# Nanobody mutations against a Bacteroides PF05708 protein

The target is an Orthopoxovirus protein (PF05708 family) from Bacteroides.

Target sequence: MDRGFLIKYGYFLFIIGCLFSCHELPCDCSVSEELLHEGDIVFRRGTGMASRMVLGLDRKGRYSHVGIVVRHRDRWKVVHAVPGEPDETGDEDFVKMEELGDFFAPDKAVSGALMRFRADSILACKAALKAIEIYNRHTPFDHSYNLKDTSKMYCTELIWFVYRWTGMGGMKQPDVELNIPGLSGTYLFPSDVAALDGLVLITNY

Starting nanobody, numbered sequentially: QVQLQESGGGLVQAGGSLRLSCAASGSLSDLSVMTWYRQAPGKQREWVATMYGNDPPDYASSVEGRFTLSRDNAKNTVYLQMNSLKPEDTAVYYCNLLRRRADYWGQGTQVTVSS

The predicted pose of the binder on its target:
């Protein structure tokens, strides 16, 4: 074998080794599960029509959507109220539960965050259990964005409701009023959730 | 592993009463969430009532004032007292136990309300 042949096979073996090494590299597109606690709040910035509307109305917000981290049947999941993502064709927009990888899928999220209430892990566990129970009820998405009607929910309302239900302190009333025809009322934006007292940033995505 | 055993279903005339029971094979705690659901033929499962630990129960608007959820921790059992029954209450009733990391369902008990 000449040196040119050995160099060619050496380069080929290096490329194969590099491909295997790249295949084994840690995925940097998802939240590490060892950082997760029950009741953590996940935020994402989406690219769809609903996300652009939220970001337009929530002018200082970085995120357009929010969910709560749960431990369900010994697996980490996100419970969230989201429009336009039914589980099956023809289904209504119900509160849904899905893997973190699906919540942060590249077609759903360009950035995100994980946040946690600093104080009480028991209340966070209670909030997570309440979120699972709301999912189990087949609670519909609130297309009218009415905070007073708890028979339907939107993304931030879900988070506020489950934590307020635990009796956690620092849960302020919604304070963003809109006087836009067809959108009049009091709203809770993702930036309002992110600003809740005692909520701290764990990591960005 | 927890098993749930439902009982108390049956046939009843409109305006009558039934008491459903759901017995858990393990201890119930303050973090145990007990829920009744129902499903009529050809319909989606409907939430009926939930009790988180020993907190006051929460009810669907369709049953509030007619149904009462209670819990006996010594027996690890929840009860659904159903009064003033209507034909639209006809369904299979399911008990659910939700705990940290675990979600258990009963097999269901039939309730039939005749006019």
């Amino acid at each position: 074998m000449d040196r040119g042949f050995l160099i060619k096979y050496g380069y080929f073996l290096f490329i194969i080794g590099c491909l295997f090494s790249c295949h084994e590299l840690p995925c940097d597109c998802s939240v590490s599960e060892e950082l997760l606690h029950e009741g953590d709040i996940v935020f994402r910035r989406g690219t769809g029509m609903a996300s652009r509307m939220v970001l337009g109305l929530d002018r200082k917000g970085r995120y357009s959507h929010v969910g709560i981290v749960v431990r369900h049947r010994d697996r980490w999941k996100v419970v969230h109220a989201v429009p336009g993502e039914p589980d099956e064709t023809g289904d209504e927009d119900f509160v849904k539960m899905e893997e973190l990888g699906d919540f942060f899928a590249p077609d759903k999220a360009v950035s995100g965050a994980l946040m946690r209430f600093r104080a009480d892990s028991i209340l966070a566990c209670k909030a997570a259990l309440k979120a699972i129970e709301i999912y189990n009820r087949h609670t519909p998405f609130d297309h009218s964005y009415n905070l007073k009607d708890t028979s339907k929910m939107y993304c931030t309302e879900l988070i506020w409701f489950v934590y307020r239900w635990t009796g956690m302190g620092g849960m302020k009333q919604p304070d963003v009023e809109l006087n836009i025809p067809g959108l009049s009322g009091t709203y809770l934006f993702p930036s309002d959730v992110a600003a809740l007292d005692g909520l701290v940033l764990i990591t960005n995505y | 592993q927890v098993q749930l055993q439902e009982s108390g279903g049956g046939l009843v005339q409109a305006g009558g009463s039934l008491r459903l029971s759901c017995a858990a094979s393990g201890s119930l705690s303050d973090l145990s969430v007990m829920t009744w659901y129902r499903q009529a033929p050809g319909k989606q499962r409907e939430w009926v009532a939930t009790m988180y630990g020993n907190d006051p129960p929460d009810y669907a608007s369709s049953v509030e004032g007619r149904f009462t959820l209670s819990r006996d921790n010594a027996k690890n059992t929840v009860y659904l007292q159903m009064n003033s029954l209507k034909p639209e209450d006809t369904a299979v009733y399911y008990c659910n136990l939700l705990r940290r990391r675990a979600d258990y369902w009963g097999q269901g008990t039939q309730v039939t309300v005749s006019s």

All structures here are models, and the effects on binding are estimates that have not been tested experimentally.

## CDR1, CDR2 and CDR3 at the helical face

Round 1 combines L31->E and L98->Y. In CDR1, L31 rests against target K126, while L98 in CDR3 contacts target L129, I132 and E133. The predicted effect on affinity is strongly detrimental. The model cannot place the variant reliably. Added charge or added bulk could spoil a hydrophobic fit, but the two cannot be separated here.

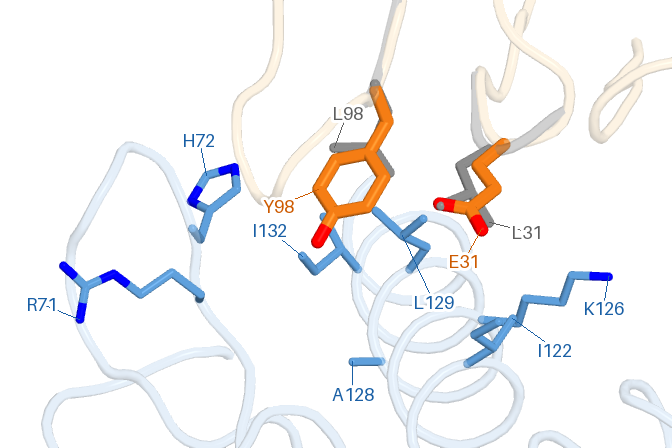
L31->E and L98->Y laid onto the earlier pose, with old side chains gray, new ones orange and target residues, including K126, L129 and I132, blue. Throughout, dashed lines are the polar contacts of just the one model drawn; the description keeps to bonds found in a majority of the models.

Round 2 tries L31->F, again replacing the leucine beside target K126. Carrying it, the binder is predicted to bind about as well as the working design. The ring keeps K126 and reaches target I122, so another sizable hydrophobe seems to fit. Leucine stays.

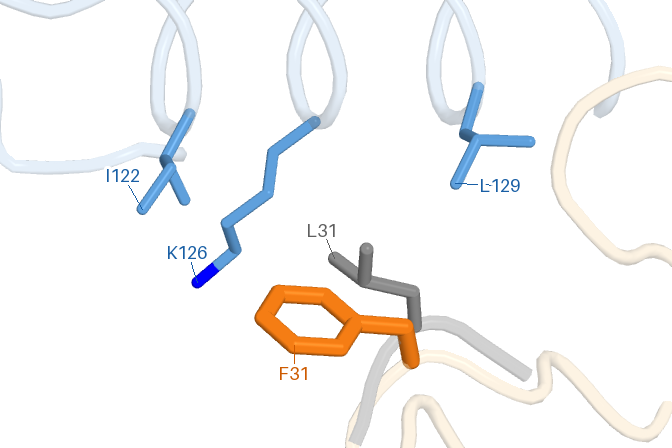
L31->F with target I122, K126 and L129.

Round 3 pairs T50->R and Y52->T in CDR2. T50 hydrogen-bonds to target E133, and Y52 lies against target W165. The predicted call is much weaker binding, and no dependable pose emerges. Arginine could complement E133 in charge but may be too long here; the tyrosine replacement could also be responsible.

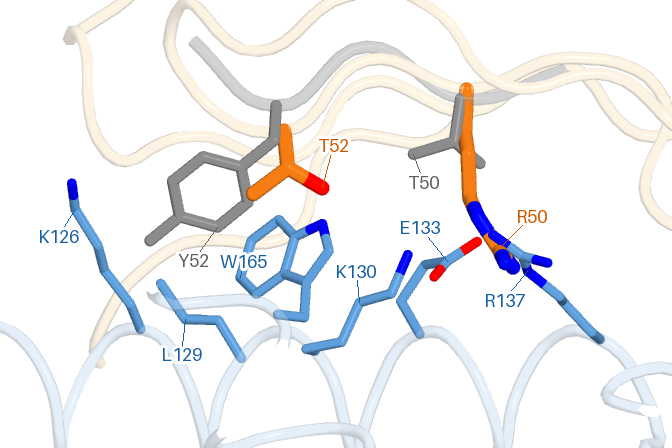
T50->R and Y52->T laid onto the earlier pose, near target E133 and W165.

Round 4 makes Y52->S and R101->H. Y52 contacts target W165, while R101 sits against the similarly charged target R71 and forms a backbone hydrogen bond with target D74. The expected effect is beneficial, and both enter the working design. S52 still touches W165. H101 keeps R71 and D74, adding hydrogen bonds to target E38 and the R73 backbone. Relief of charge repulsion is plausible, though neither mutation can take sole credit.

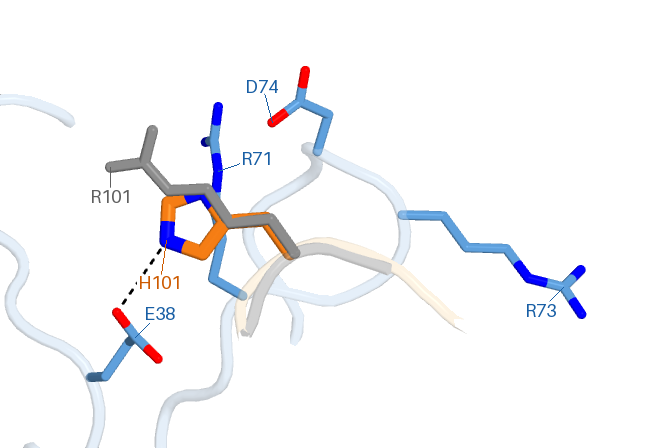
R101->H with target E38, R71, R73 and D74.

Round 5 is L31->V, where leucine now touches target K126 and L129. The variant is predicted to bind far less well than the working design. Valine keeps only K126, and binder H101 loses its hydrogen bond to target E38. The shorter side chain probably cannot bridge to L129.

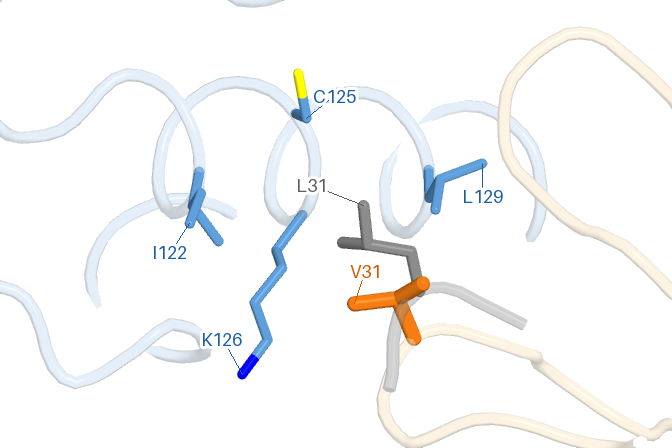
L31->V with target I122, C125, K126 and L129.

Round 6 tests D58->E, at a CDR2 aspartate that forms a salt bridge with target R137. The prediction is enhanced binding, so E58 is carried forward. It keeps R137 and adds a salt bridge to target K130. The extra methylene likely lets the carboxylate reach both, outweighing its new proximity to the acidic target E133.

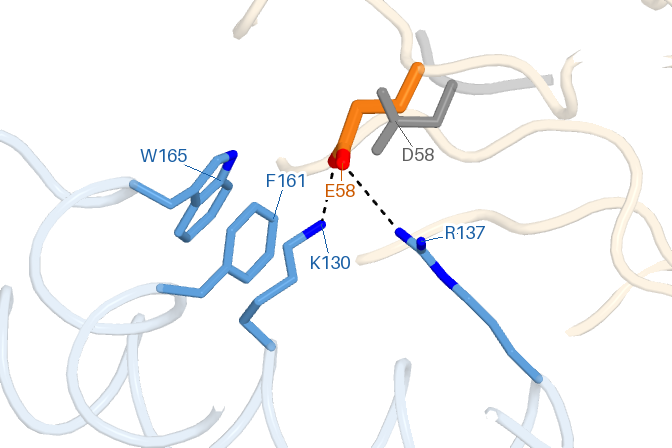
D58->E with target K130, R137, F161 and W165.

Round 7 combines L31->T and L98->W. L31 contacts target K126 and L129, and L98 contacts target L129 and I132. The computed effect is severely detrimental, with no trustworthy placement of the binder. Threonine is short like valine and more polar, while tryptophan may crowd the helix. Either could be the cause.

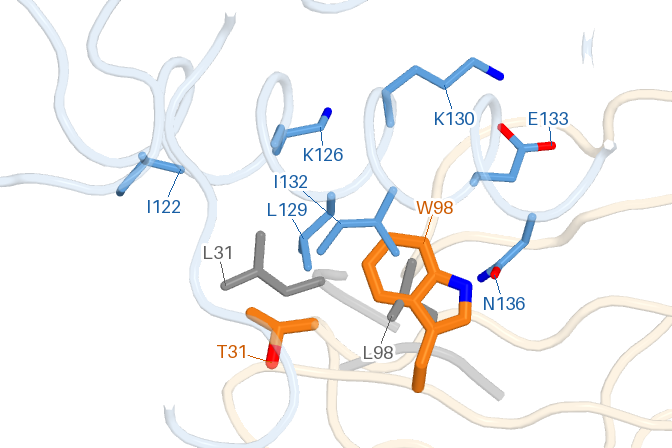
L31->T and L98->W near target K126, L129 and I132.

Round 8 puts L31->W at the same K126 and L129 patch on the target. Relative to the working design, predicted binding is impaired. Tryptophan retains both contacts, but binder H101 loses its backbone hydrogen bond to target D74, and binder E58 no longer sits close to target E133. The larger ring may nudge the whole nanobody.

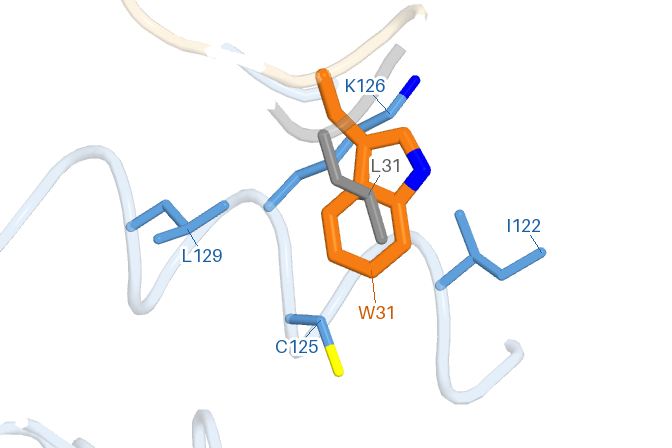
L31->W with target I122, C125, K126 and L129.

Round 9 makes E58->K and R99->K. E58 bridges target K130 and R137, whereas R99 in CDR3 only grazes target L129. The predicted call is sharply reduced binding, and the model settles on no reliable pose. A lysine facing two positive charges is an obvious suspect, but the change at 99 may matter too.

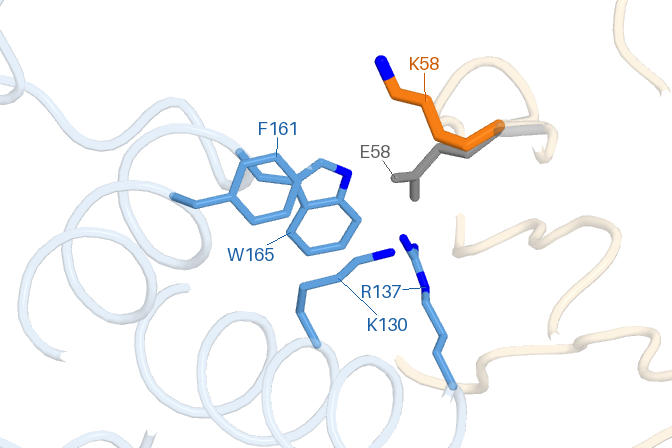
E58->K laid onto the earlier pose, near target K130 and R137.

Round 10 tries R99->F alone, replacing that marginal contact with target L129. The expected effect on affinity is strongly detrimental. F99 makes no consistent target contact. Binder R100 loses target E38 and C125, and binder H101 loses its backbone bond to target D74. R99's own contacts do not explain this; it may support the shape of CDR3.

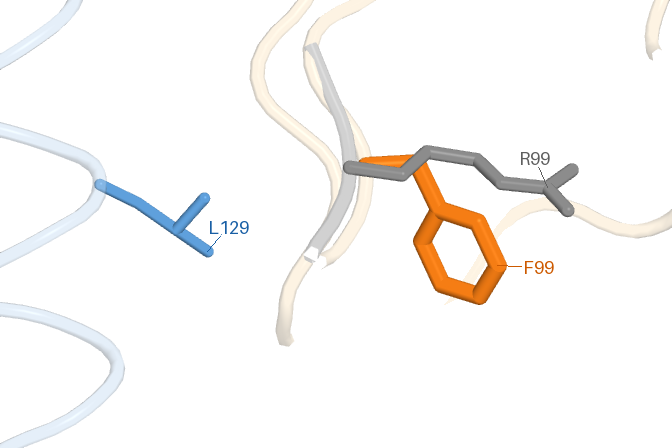
R99->F with target L129.

Round 11 pairs S52->V and L98->M. S52 here hydrogen-bonds to target K130 and touches W165, while L98 lies against target L129 and I132. With these mutations, predicted binding falls far below the working design, and the pose is uncertain. Valine gives up the hydroxyl and methionine changes the hydrophobic shape, so either might disturb the fit.

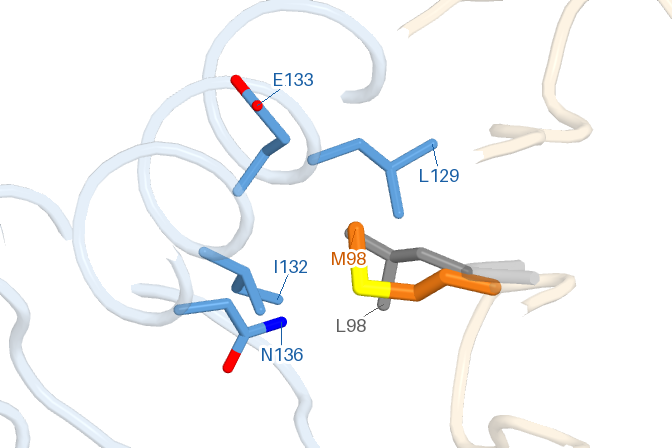
L98->M with target L129, I132, E133 and N136.

## CDR3 and the target's 71–74 segment

Round 12 makes R100->P and H101->G. R100 has a salt bridge to target E38 and touches C125; H101 rests on target R71 and bonds to the R73 and D74 backbone. The prediction is enhanced binding, and both mutations are kept. P100 contacts target C125 and L129, while G101 extends the backbone bonding to target R71.

Binder V33 gains target L129 as binder L98 loses it, and binder D103 trades its target R73 salt bridge for contact with H72. Proline's rigidity and glycine's backbone freedom may together seat the loop well enough to offset the lost E38 and R73 salt bridges.

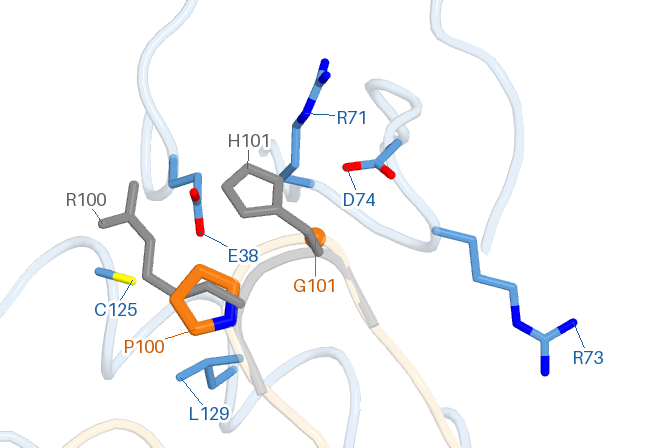
R100->P and H101->G with target E38, R71, R73, D74, C125 and L129.

Round 13 is A102->L, at a residue that just brushes target R73. Essentially no effect on affinity is expected. Leucine's contact with R73 is equally faint, suggesting that the extra bulk finds little to grip. Alanine stays.

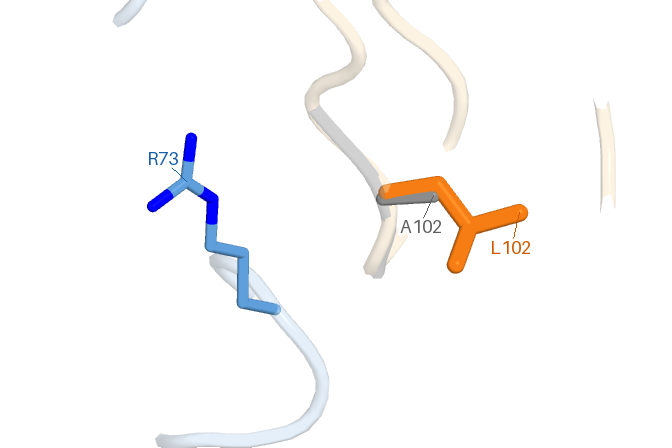
A102->L with target R73.

Round 14 tests R99->G, removing the side chain that skims target L129. The variant is predicted to bind far more weakly than the working design. G99 has no stable target contact, the pose moves, and binder L31, V33 and P100 all lose L129. As with phenylalanine, the damage appears elsewhere, consistent with a structural role for arginine.

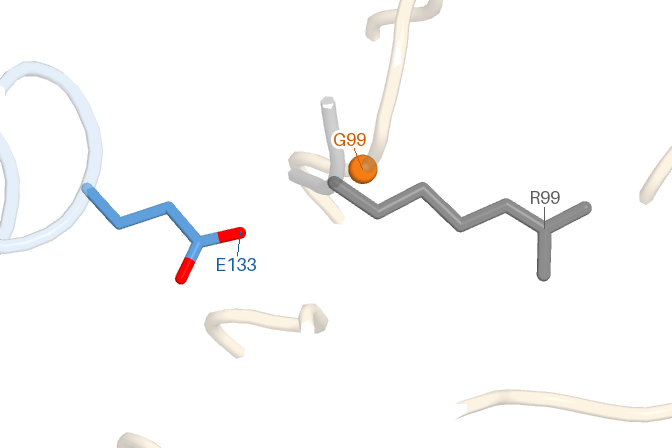
R99->G near target E133, with the old binder laid onto the new pose.

## CDR1 beside target K126

Round 15 tries L31->E by itself, replacing the leucine against target K126 and L129. The predicted call is reduced binding. Glutamate forms no salt bridge with K126 and only grazes L129, while binder G101 loses its backbone bonds to target R71, R73 and D74. This position seems to need the lysine's hydrocarbon stem more than its charge.

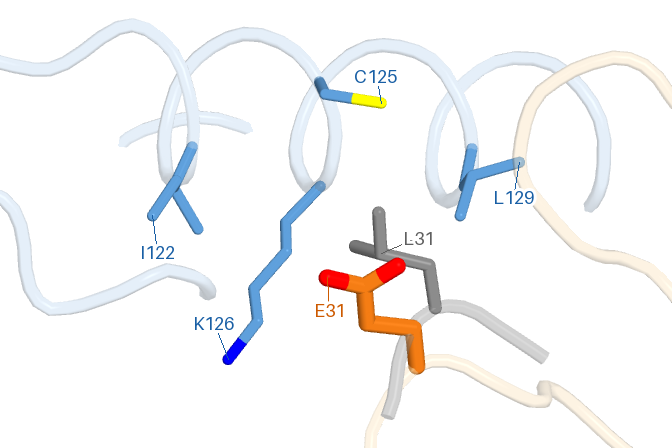
L31->E with target I122, C125, K126 and L129.

## The whole interface

The best design comes from round 12. It carries Y52->S, D58->E, R100->P and R101->G, and is predicted to bind far better than the start, with a confidently modeled interface.

Final sequence: QVQLQESGGGLVQAGGSLRLSCAASGSLSDLSVMTWYRQAPGKQREWVATMSGNDPPEYASSVEGRFTLSRDNAKNTVYLQMNSLKPEDTAVYYCNLLRPGADYWGQGTQVTVSS

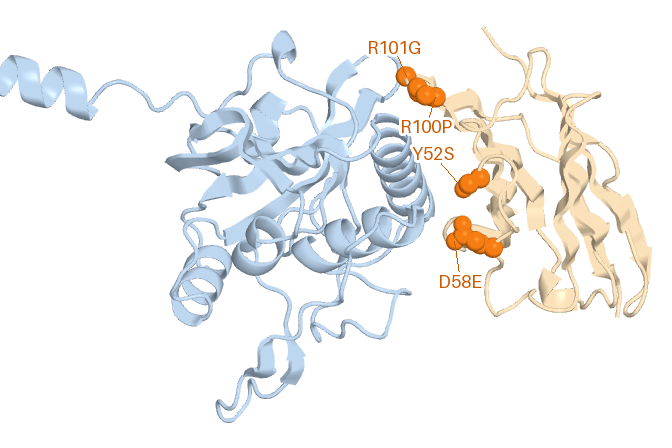
The final complex, with the target pale blue, the binder pale orange and side chains that differ from the start as orange spheres.

The predictions favor hydrophobic cover over target C125, K126, L129 and I132, supplied by binder L31, V33, L98 and P100. Position 31 prefers leucine or phenylalanine; avoid valine, tryptophan and glutamate. Leucine is the cautious choice at 98, although its replacements were only tried in pairs.

On the polar side, the models favor glutamate at binder 58 to span target K130 and R137. T50 hydrogen-bonds to target E133, and a small serine at 52 suffices beside target W165. Binder D30 pairs with target K126, and framework residues Y37, R45, W47 and W105 cover target N136 to H138, though none of these five was varied.

In CDR3, the predictions favor P100 and G101 together, with the backbone bonding to target R71, R73 and D74. Extra bulk at 102 offers no predicted gain. Keep R99: despite its minimal target contact, both single replacements greatly weaken predicted binding.